# Reading the interface between a minibinder and a beta/gamma crystallin

The starting design is a 71-residue minibinder that lays two helices and their connecting loop against a beta/gamma crystallin from Betaproteobacteria, possibly one domain of a larger protein. Every structure and binding outcome described here comes from computation, not experiment.

Target sequence: MKPHRSALLLLFVLPLEVFANGWEFDYRPAQAGFATYGNSLGDPVAASKQDTKIAFEIRGQAAREMFEAMGPDRQDSCSKASDVRFRFRDDEKIVCTRGQGGKYACYFGFDLKTGKSIGGSIC

Starting binder sequence: VSESDFPPEELASLKRQAAAVFHFAQVEGLTPESAQRFGEMFARRKGLTDRQREMFLQLLAGMLEEAERAQ

Co-folded model of the target and the binder:
């Protein structure tokens, strides 16, 4: 190989860092709703000093990325009772769905007195 | 069953439970029929008595009907 042609091949290498570095960590905005509450999510009451919990429901691309990472789909009483696909993690405390029209939602929440994950949906 | 068949605190709890299912159904875009089936599953998991379940499902149906009219 002639040195001149080897130098041209080395100059051709620079595009690899463009391809490899396409991803960066960045906090992106998300579509979300939340509620603070007491007692349970299936029978919620007003939060109090002794009992404050929060539920989040996340939508859009964040929910899609979570759903896709949490495969496979699971068949349970919630999925059998609706036309919605369900995926679960953390002993069903993280729930993601893909529903009608290909829309995504994810649900999670915390007991704010203890810091424990407690789920964010009635599933 | 009738709302008067229930103590006020028990009825309030059934209304809150129906609202919880209704809000989930709205987020997920369930049809009224799918929301009702989901409500039946929820009532079984909660261990509602037959009377409680009948009232809960009536309350949920009312919320779904009202939401449909508001559209």
């Amino acid at each position: 190989m002639k040195p001149h042609r080897s130098a041209l091949l080395l100059l051709f290498v620079l595009p690899l860092e463009v391809f490899a570095n396409g991803w960066e960590f960045d906090y992106r905005p998300a579509q979300a709703g939340f509620a603070t509450y007491g007692n349970s999510l299936g029978d919620p009451v007003a939060a109090s000093k002794q009992d404050t919990k929060i539920a989040f429901e996340i939508r859009g691309q964040a929910a899609r990325e979570m759903f896709e990472a949490m495969g496979p789909d699971r068949q349970d009483s919630c999925s059998k009772a609706s036309d919605v696909r369900f995926r679960f993690r953390d002993d069903e405390k993280i729930v993601c769905t893909r529903g009608q029209g290909g829309k995504y939602a994810c649900y999670f929440g915390f007991d704010l007195k203890t810091g424990k994950s407690i789920g964010g949906s009635i599933c | 069953v009738s709302e008067s068949d229930f103590p006020p605190e028990e009825l309030a709890s059934l209304k809150r439970q129906a609202a919880a299912v209704f809000h989930f159904a709205q987020v997920e875009g369930l049809t009224p029929e799918s929301a009702q089936r989901f409500g039946e599953m929820f009532a079984r998991r909660k261990g509602l008595t037959d009377r409680q379940r009948e009232m809960f499902l009536q309350l949920l149906a009312g919320m779904l009907e009202e939401a449909e009219r508001a559209q």

On the binder's first helix, Ser13 and Arg16 engage target Asp43, Phe24 rests against target Phe86, Tyr107 and Ile122, and Glu28 hydrogen-bonds to target Thr97 and Tyr107. On the second helix, Phe38, Met41 and Phe42 cover a patch that includes target Cys78, Ala81 and Ile122.

All mutations are in the binder. Each variant is built on and compared with the reference, the best design up to that point.

## Arginine in place of Gln17

What does a positive charge do here? Computed binding is essentially unchanged, and the reference stands. Arg17 lies against target Asp43, as glutamine does, and adds a salt bridge. However, binder Arg16 and Ala20 lose packing on the same target loop, which may cancel the gain.

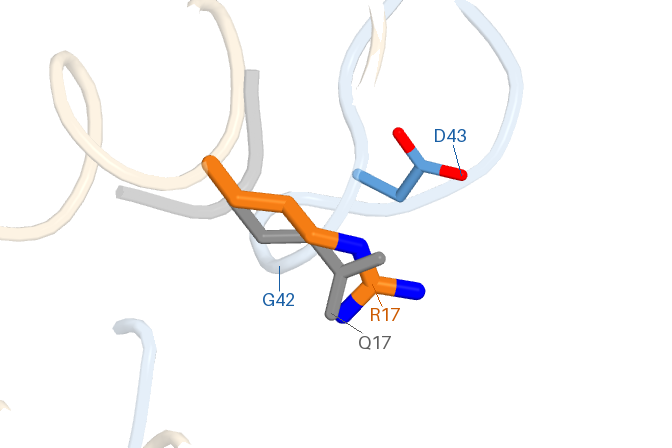
Arginine (orange) in place of Gln17 (gray), with target Gly42 and Asp43 (blue). Throughout, dashed lines are the polar contacts of just the one model drawn; some don't hold up in repeat predictions, and the text doesn't count them.

## Valine in place of Arg45

How does a short, branched side chain fare? It is predicted to bind far worse, with no reliable placement on the target. Arg45, in the second helix, only grazes target Ser77, Cys78, Ile122 and Cys123, so its contacts do not explain so large an effect.

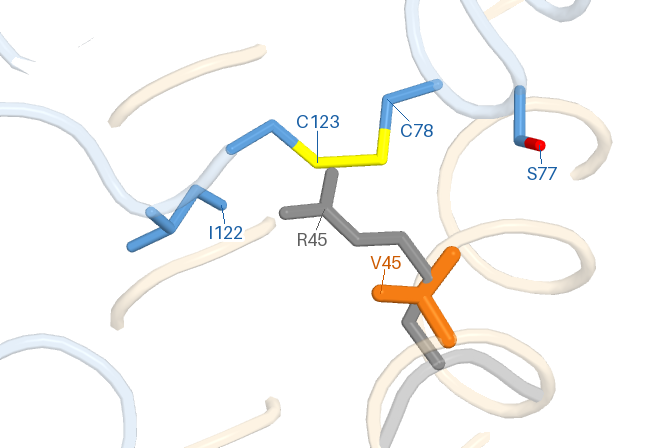
Valine in place of Arg45, with target Ser77, Cys78, Ile122 and Cys123.

## Serine in place of Glu28

What follows from trading an acid for a small alcohol? The modelled interface improves, and Ser28 enters the reference. Serine keeps the hydrogen bonds to target Thr97 and Tyr107, though it no longer packs against the tyrosine. Nearby, binder His23, Gln26 and Val27 gain contacts, while some are lost earlier in the helix. The shorter side chain may let this end settle closer to the target's strands.

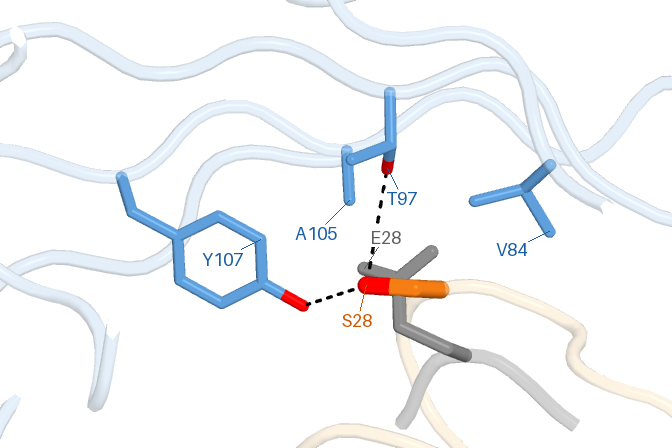
Serine in place of Glu28, with target Val84, Thr97, Ala105 and Tyr107.

## Arginine in place of Ala19, threonine in place of Ser28

How does this pair compare? It comes out level in the prediction and is not kept. Neither residue at position 19 touches the target consistently. Thr28 retains hydrogen bonding to target Tyr107 and adds packing on Val84, but loses the bond to Thr97, apparently an even trade.

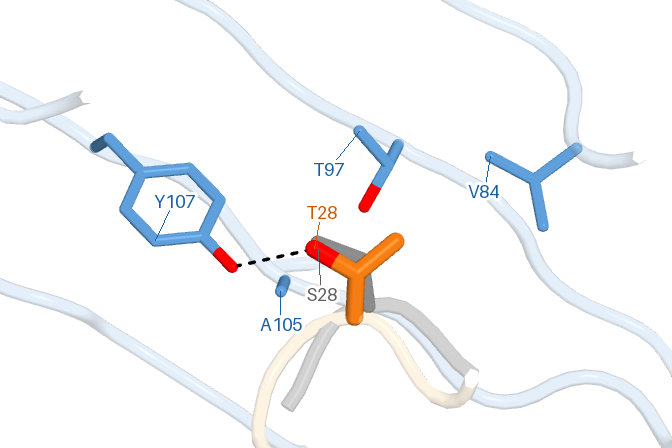
Threonine in place of Ser28, with target Val84, Thr97, Ala105 and Tyr107.

## Tryptophan in place of Arg45

What about a large aromatic group? Computed binding goes down sharply, and the binder finds no convincing position. Arginine's marginal contacts again offer little explanation. Valine and tryptophan differ greatly in size, so their shared hydrophobicity may be what this site tolerates poorly.

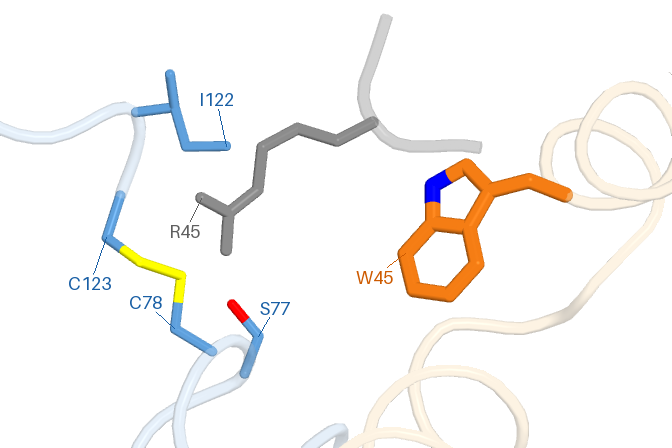
Tryptophan in place of Arg45, overlaid on the reference pose, with target Ser77, Cys78, Ile122 and Cys123.

## Aspartate in place of Gly29, methionine in place of Leu30

What comes of altering the connecting loop? The variant is predicted to bind better, and both mutations are carried forward. Gly29 makes a backbone hydrogen bond with target Gln100, whereas Asp29 bonds to the backbone of target Gly101 and lies against Gly99 and Lys103, whose charge may suit it. Met30 covers target Ser82 and Val84, as leucine does, and binder Thr31 gains a bond to target Asp83. Neither mutation can be credited alone.

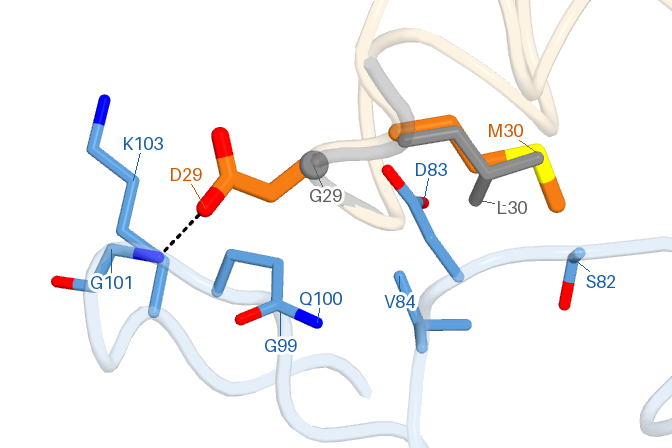
Aspartate and methionine in place of Gly29 and Leu30, with target Ser82 to Val84, Gly99 to Gly101 and Lys103.

## Arginine in place of Gln17, glutamate in place of Arg45

How do these two changes of charge play out? Together they are expected to enhance affinity, and both join the reference. Arg17 stays against target Asp43 and adds a hydrogen bond to the backbone of Gly42, although binder Arg16 loses its salt bridge. Glu45 gives up arginine's bond to the backbone of target Ile122 and merely brushes Ser77. Arg17 alone is neutral in the starting design, which hints at a role for Glu45, but the background has changed since then.

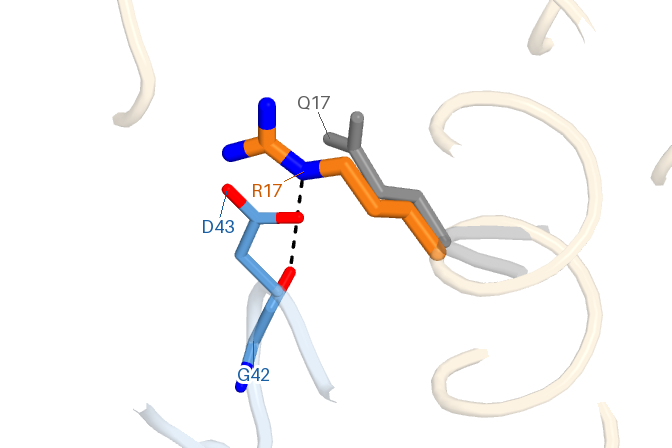
Arginine in place of Gln17, with target Gly42 and Asp43.

## Asparagine in place of Val27, arginine in place of Met41

What if two nonpolar residues become polar? The modelled interface deteriorates badly. Val27 packs against target Glu57, Arg59 and Tyr107, while asparagine retains only Glu57. Arg41 bonds to the backbone of target Ser77 but loses methionine's contact with Cys78. Lost nonpolar packing at either site could be responsible.

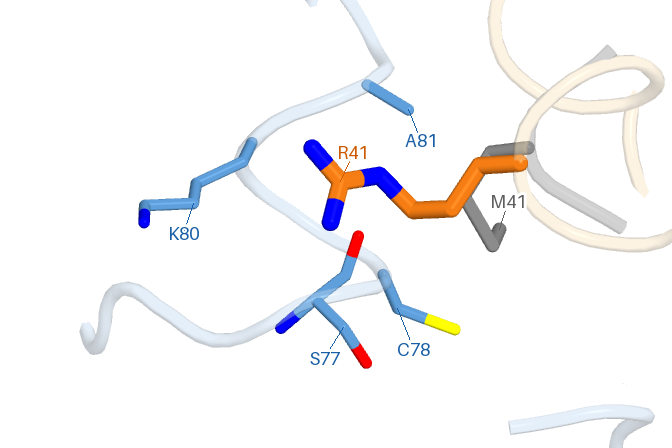
Arginine in place of Met41, with target Ser77, Cys78, Lys80 and Ala81.

## Glutamine in place of both Arg37 and Glu45

What happens when the second helix sheds two charges? The variant comes out far behind in the prediction. Gln37 loses arginine's faint contacts with target Ala81, Ser82 and Asp83, while Gln45 skims Ser77 just as glutamate does. Such small differences do not account for the drop, though longer-range electrostatics might contribute.

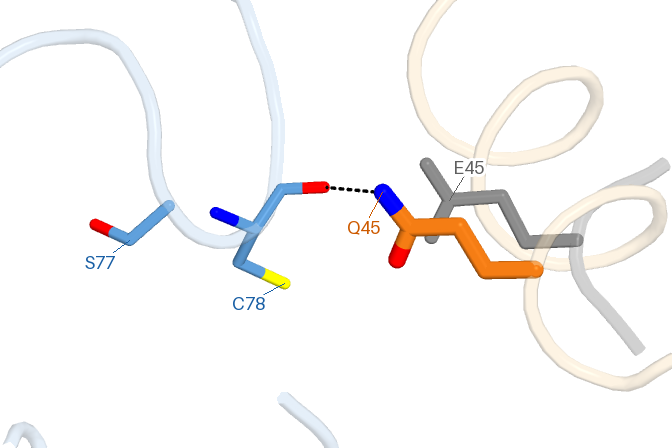
Glutamine in place of Glu45, with target Ser77 and Cys78.

## Tyrosine in place of Phe24

What difference does one hydroxyl make? The variant is predicted to bind worse. Phe24 nestles among target Phe86, Tyr107, Ser121, Ile122 and Cys123. Tyrosine gains a hydrogen bond to Ser121 but loses Phe86 and Cys123, suggesting that accommodating the hydroxyl pulls the ring out of its best fit.

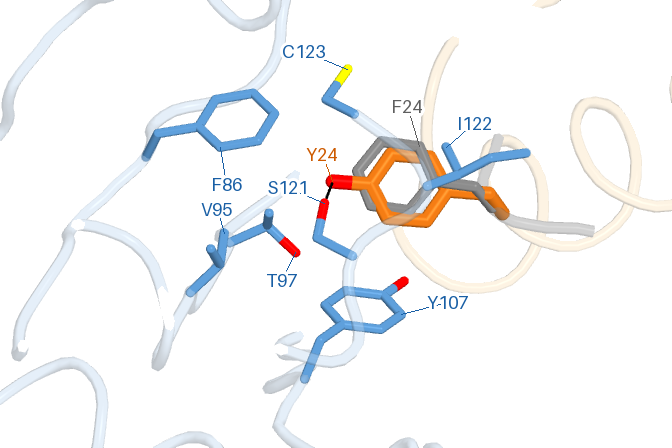
Tyrosine in place of Phe24, with target Phe86, Tyr107, Ser121, Ile122 and Cys123.

## Lysine in place of Thr31

How does the loop respond to a long, basic residue? Predicted affinity holds steady, so Thr31 stays. Both residues bond to target Asp83 through their backbone. Lysine exchanges threonine's side-chain bond to Asp83 for one to target Gln100, so the side chain here seems fairly adaptable.

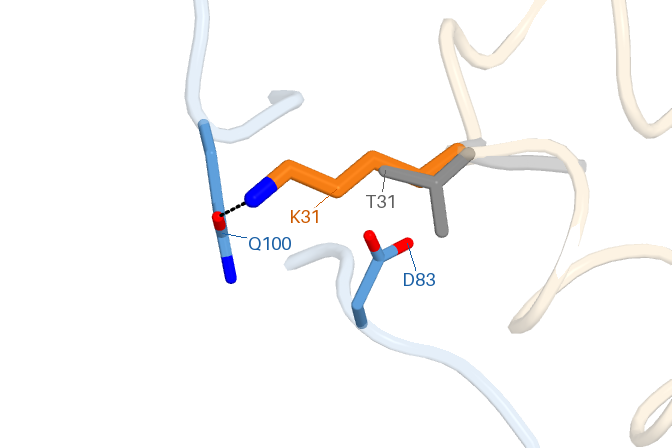
Lysine in place of Thr31, with target Asp83 and Gln100.

## Methionine in place of Phe42, lysine in place of Glu45

Where does this combination land? Computed binding goes down. Methionine keeps the ring's contact with target Ile122 but loses target Gly42, and Lys45 makes only glancing contact with target Ser77 and Cys123. Binder Arg17 also swaps its bond to target Gly42 for a salt bridge with Asp43. Either the missing ring or the reversed charge could be the cause.

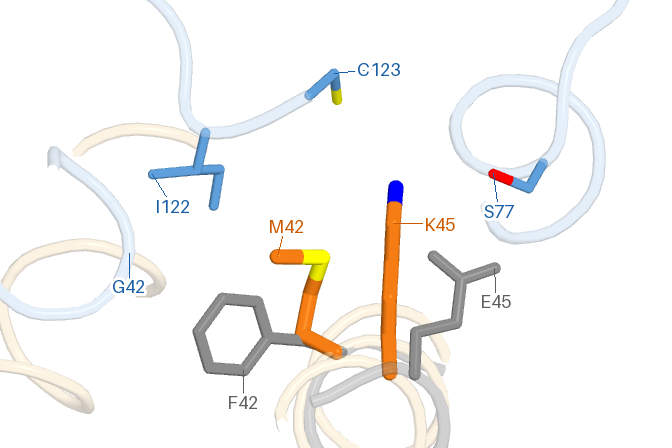
Methionine and lysine in place of Phe42 and Glu45, with target Gly42, Ser77, Ile122 and Cys123.

## Valine in place of Ser28, arginine in place of Met41

What results from changing polarity in both helices? The pair is expected to reduce affinity. Val28 packs against target Val84, Thr97 and Tyr107 but loses serine's hydrogen bonds to Tyr107. Arg41 trades methionine's packing on target Ser77, Cys78 and Ala81 for a bond to the Ser77 backbone. Both variants containing Arg41 fall behind, though neither isolates it.

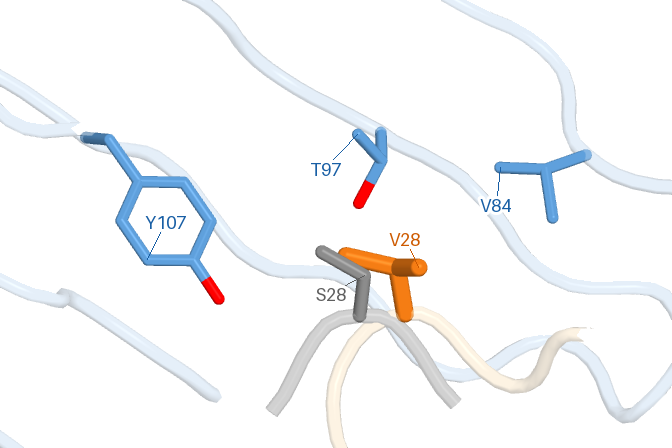
Valine in place of Ser28, with target Val84, Thr97 and Tyr107.

## Tyrosine in place of Arg37

How does an aromatic ring do at this position? It is predicted to bind much worse. Arginine lightly touches target Ala81 to Asp83, whereas tyrosine turns to target Lys80, and binder Ser34 and Phe38 lose their hydrogen bonds to that stretch. Both variants lacking Arg37 fare poorly, so its charge may help hold the helix near target Asp83.

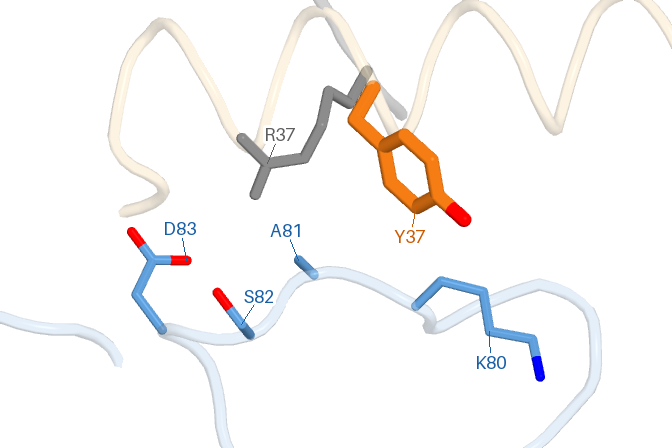
Tyrosine in place of Arg37, with target Lys80, Ala81, Ser82 and Asp83.

## Glutamine in place of Met30, arginine in place of Phe38

What is the effect of these two polar replacements? Computed binding drops steeply. Gln30 shifts from target Ser82 to Asp83 while keeping Val84. Arg38 reaches target Ser79 and the Ile122 backbone but abandons phenylalanine's packing on Cys78, Ile122 and Cys123. Binder Val21 and Phe24 also lose target Ile122. A charge may disrupt this nonpolar patch, though Gln30 could share the blame.

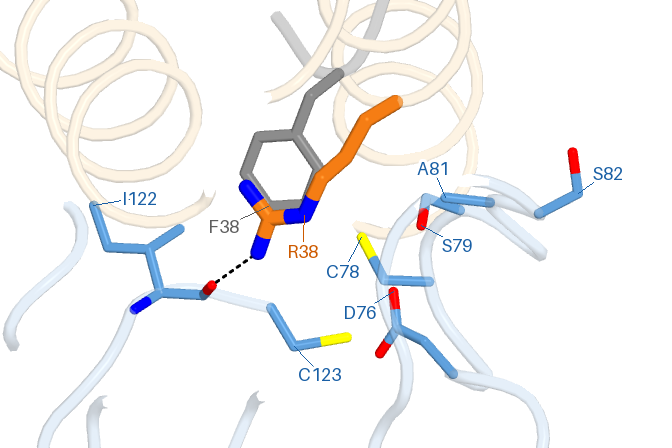
Arginine in place of Phe38, with target Cys78, Ser79, Ile122 and Cys123.

## Valine in place of Phe38

What does a smaller hydrophobic residue do? It comes out ahead in the prediction, and Val38 is adopted. Valine gives up the ring's contacts with target Cys78, Ile122 and Cys123 and packs on Ala81 and Ser82. Binder Ser34 gains packing on target Ser82, and binder Arg37 bonds to the backbone of target Ala81. Less bulk probably lets the helix sit more snugly along this stretch.

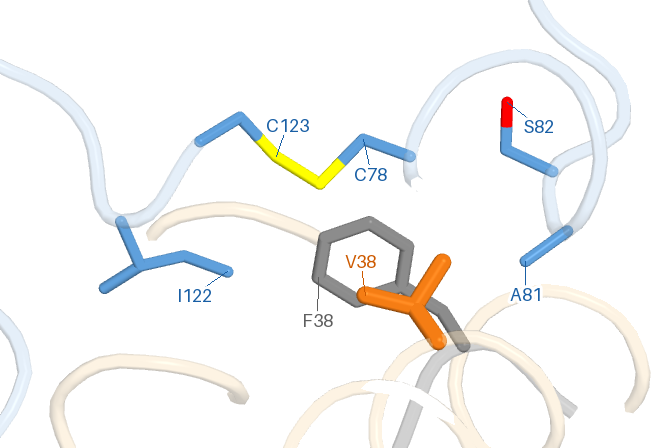
Valine in place of Phe38, with target Cys78, Ala81, Ser82, Ile122 and Cys123.

## Leucine in place of Phe24

And a smaller hydrophobic residue in the first helix? The modelled interface deteriorates severely, leaving no dependable binding arrangement. Leucine presumably cannot fill the space that the flat ring occupies among target Phe86, Tyr107 and Ile122. Together with the tyrosine result, this suggests a site selective for both shape and polarity.

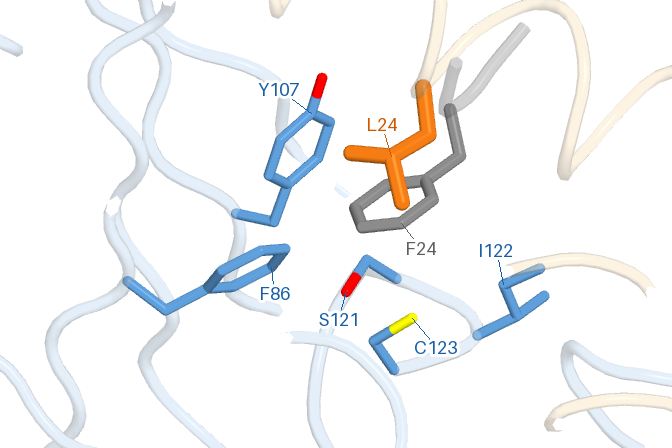
Leucine in place of Phe24, with target Phe86, Tyr107, Ser121, Ile122 and Cys123.

## Tyrosine in place of Phe42

What does a hydroxyl do on this ring? It is expected to reduce affinity. Binder Phe42 spans target Gly42 and Ile122. Tyrosine hydrogen-bonds to the glycine's backbone but loses Ile122. That bond and a new salt bridge from binder Arg17 to target Asp43 apparently fail to repay the lost packing.

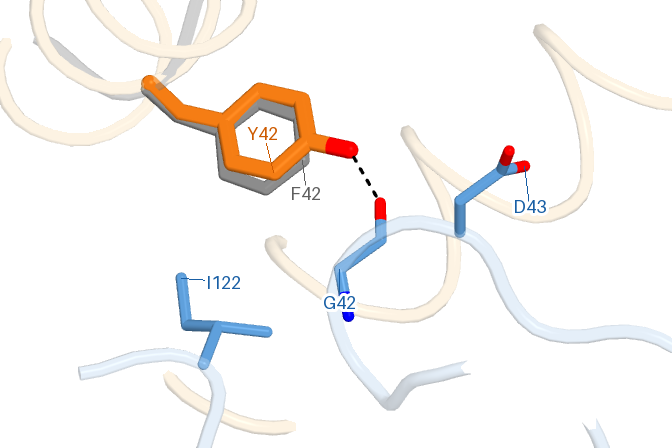
Tyrosine in place of Phe42, with target Gly42, Asp43 and Ile122.

## Glutamine in place of Ser28

How does a longer polar side chain compare? Computed binding goes down. Glutamine still bonds to target Thr97 and Tyr107 and adds contacts with Val84 and Gln100, but binder Phe24 loses its backbone bond to target Tyr107 and its packing on Ser121. Like the original glutamate, glutamine may be too long for the helix to seat well.

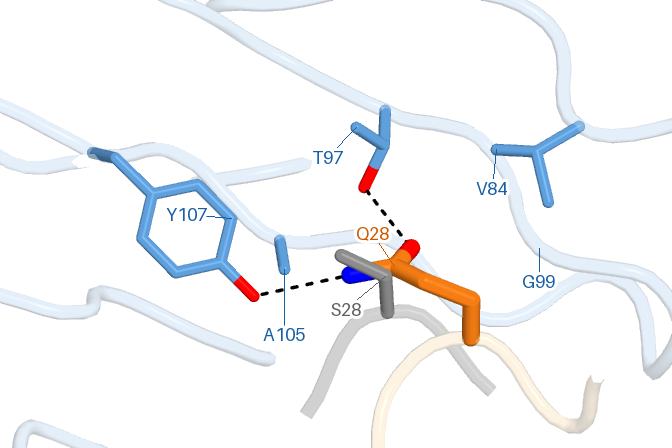
Glutamine in place of Ser28, with target Val84, Thr97, Gly99, Ala105 and Tyr107.

## What this target wants from a binder

The best design carries Arg17, Ser28, Asp29, Met30, Val38 and Glu45. It is predicted to bind far better than the starting design, with a confidently modelled interface.

Final binder sequence: VSESDFPPEELASLKRRAAAVFHFAQVSDMTPESAQRVGEMFAREKGLTDRQREMFLQLLAGMLEEAERAQ

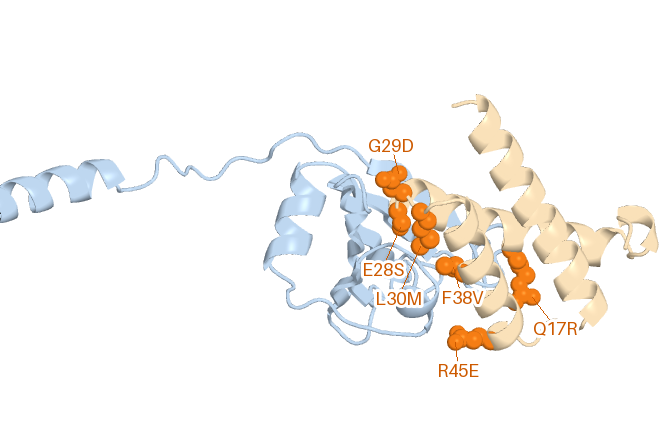
The final complex, with the target in pale blue, the binder in pale orange and side chains that differ from the start as orange spheres.

The predictions favor phenylalanine at binder position 24, against target Phe86, Tyr107 and Ile122, and another at position 42, spanning target Gly42 and Ile122. They favor a small hydroxyl-bearing residue at 28, beside target Thr97 and Tyr107, and a compact hydrophobic one at 38, against target Ala81 and Ser82. Nonpolar side chains at 27, 30 and 41 also appear preferred, although that evidence comes from paired mutations.

Around this core, the predictions favor keeping Arg37 near target Ala81 to Asp83. Binder Ser13, Arg16 and Arg17 hold the target loop around Asp43, while binder Thr31 and Ser34 bond to target Asp83. Asp29, near target Lys103, and Glu45, which ends up bonded to target Ser77, each earn their place only as part of a pair.

The predictions argue against hydrophobic residues at 45, long side chains at 28 and, more tentatively, arginine at 38 or 41. They also discourage tyrosine at 24 or 42, where an added hydrogen bond comes at the price of nonpolar packing.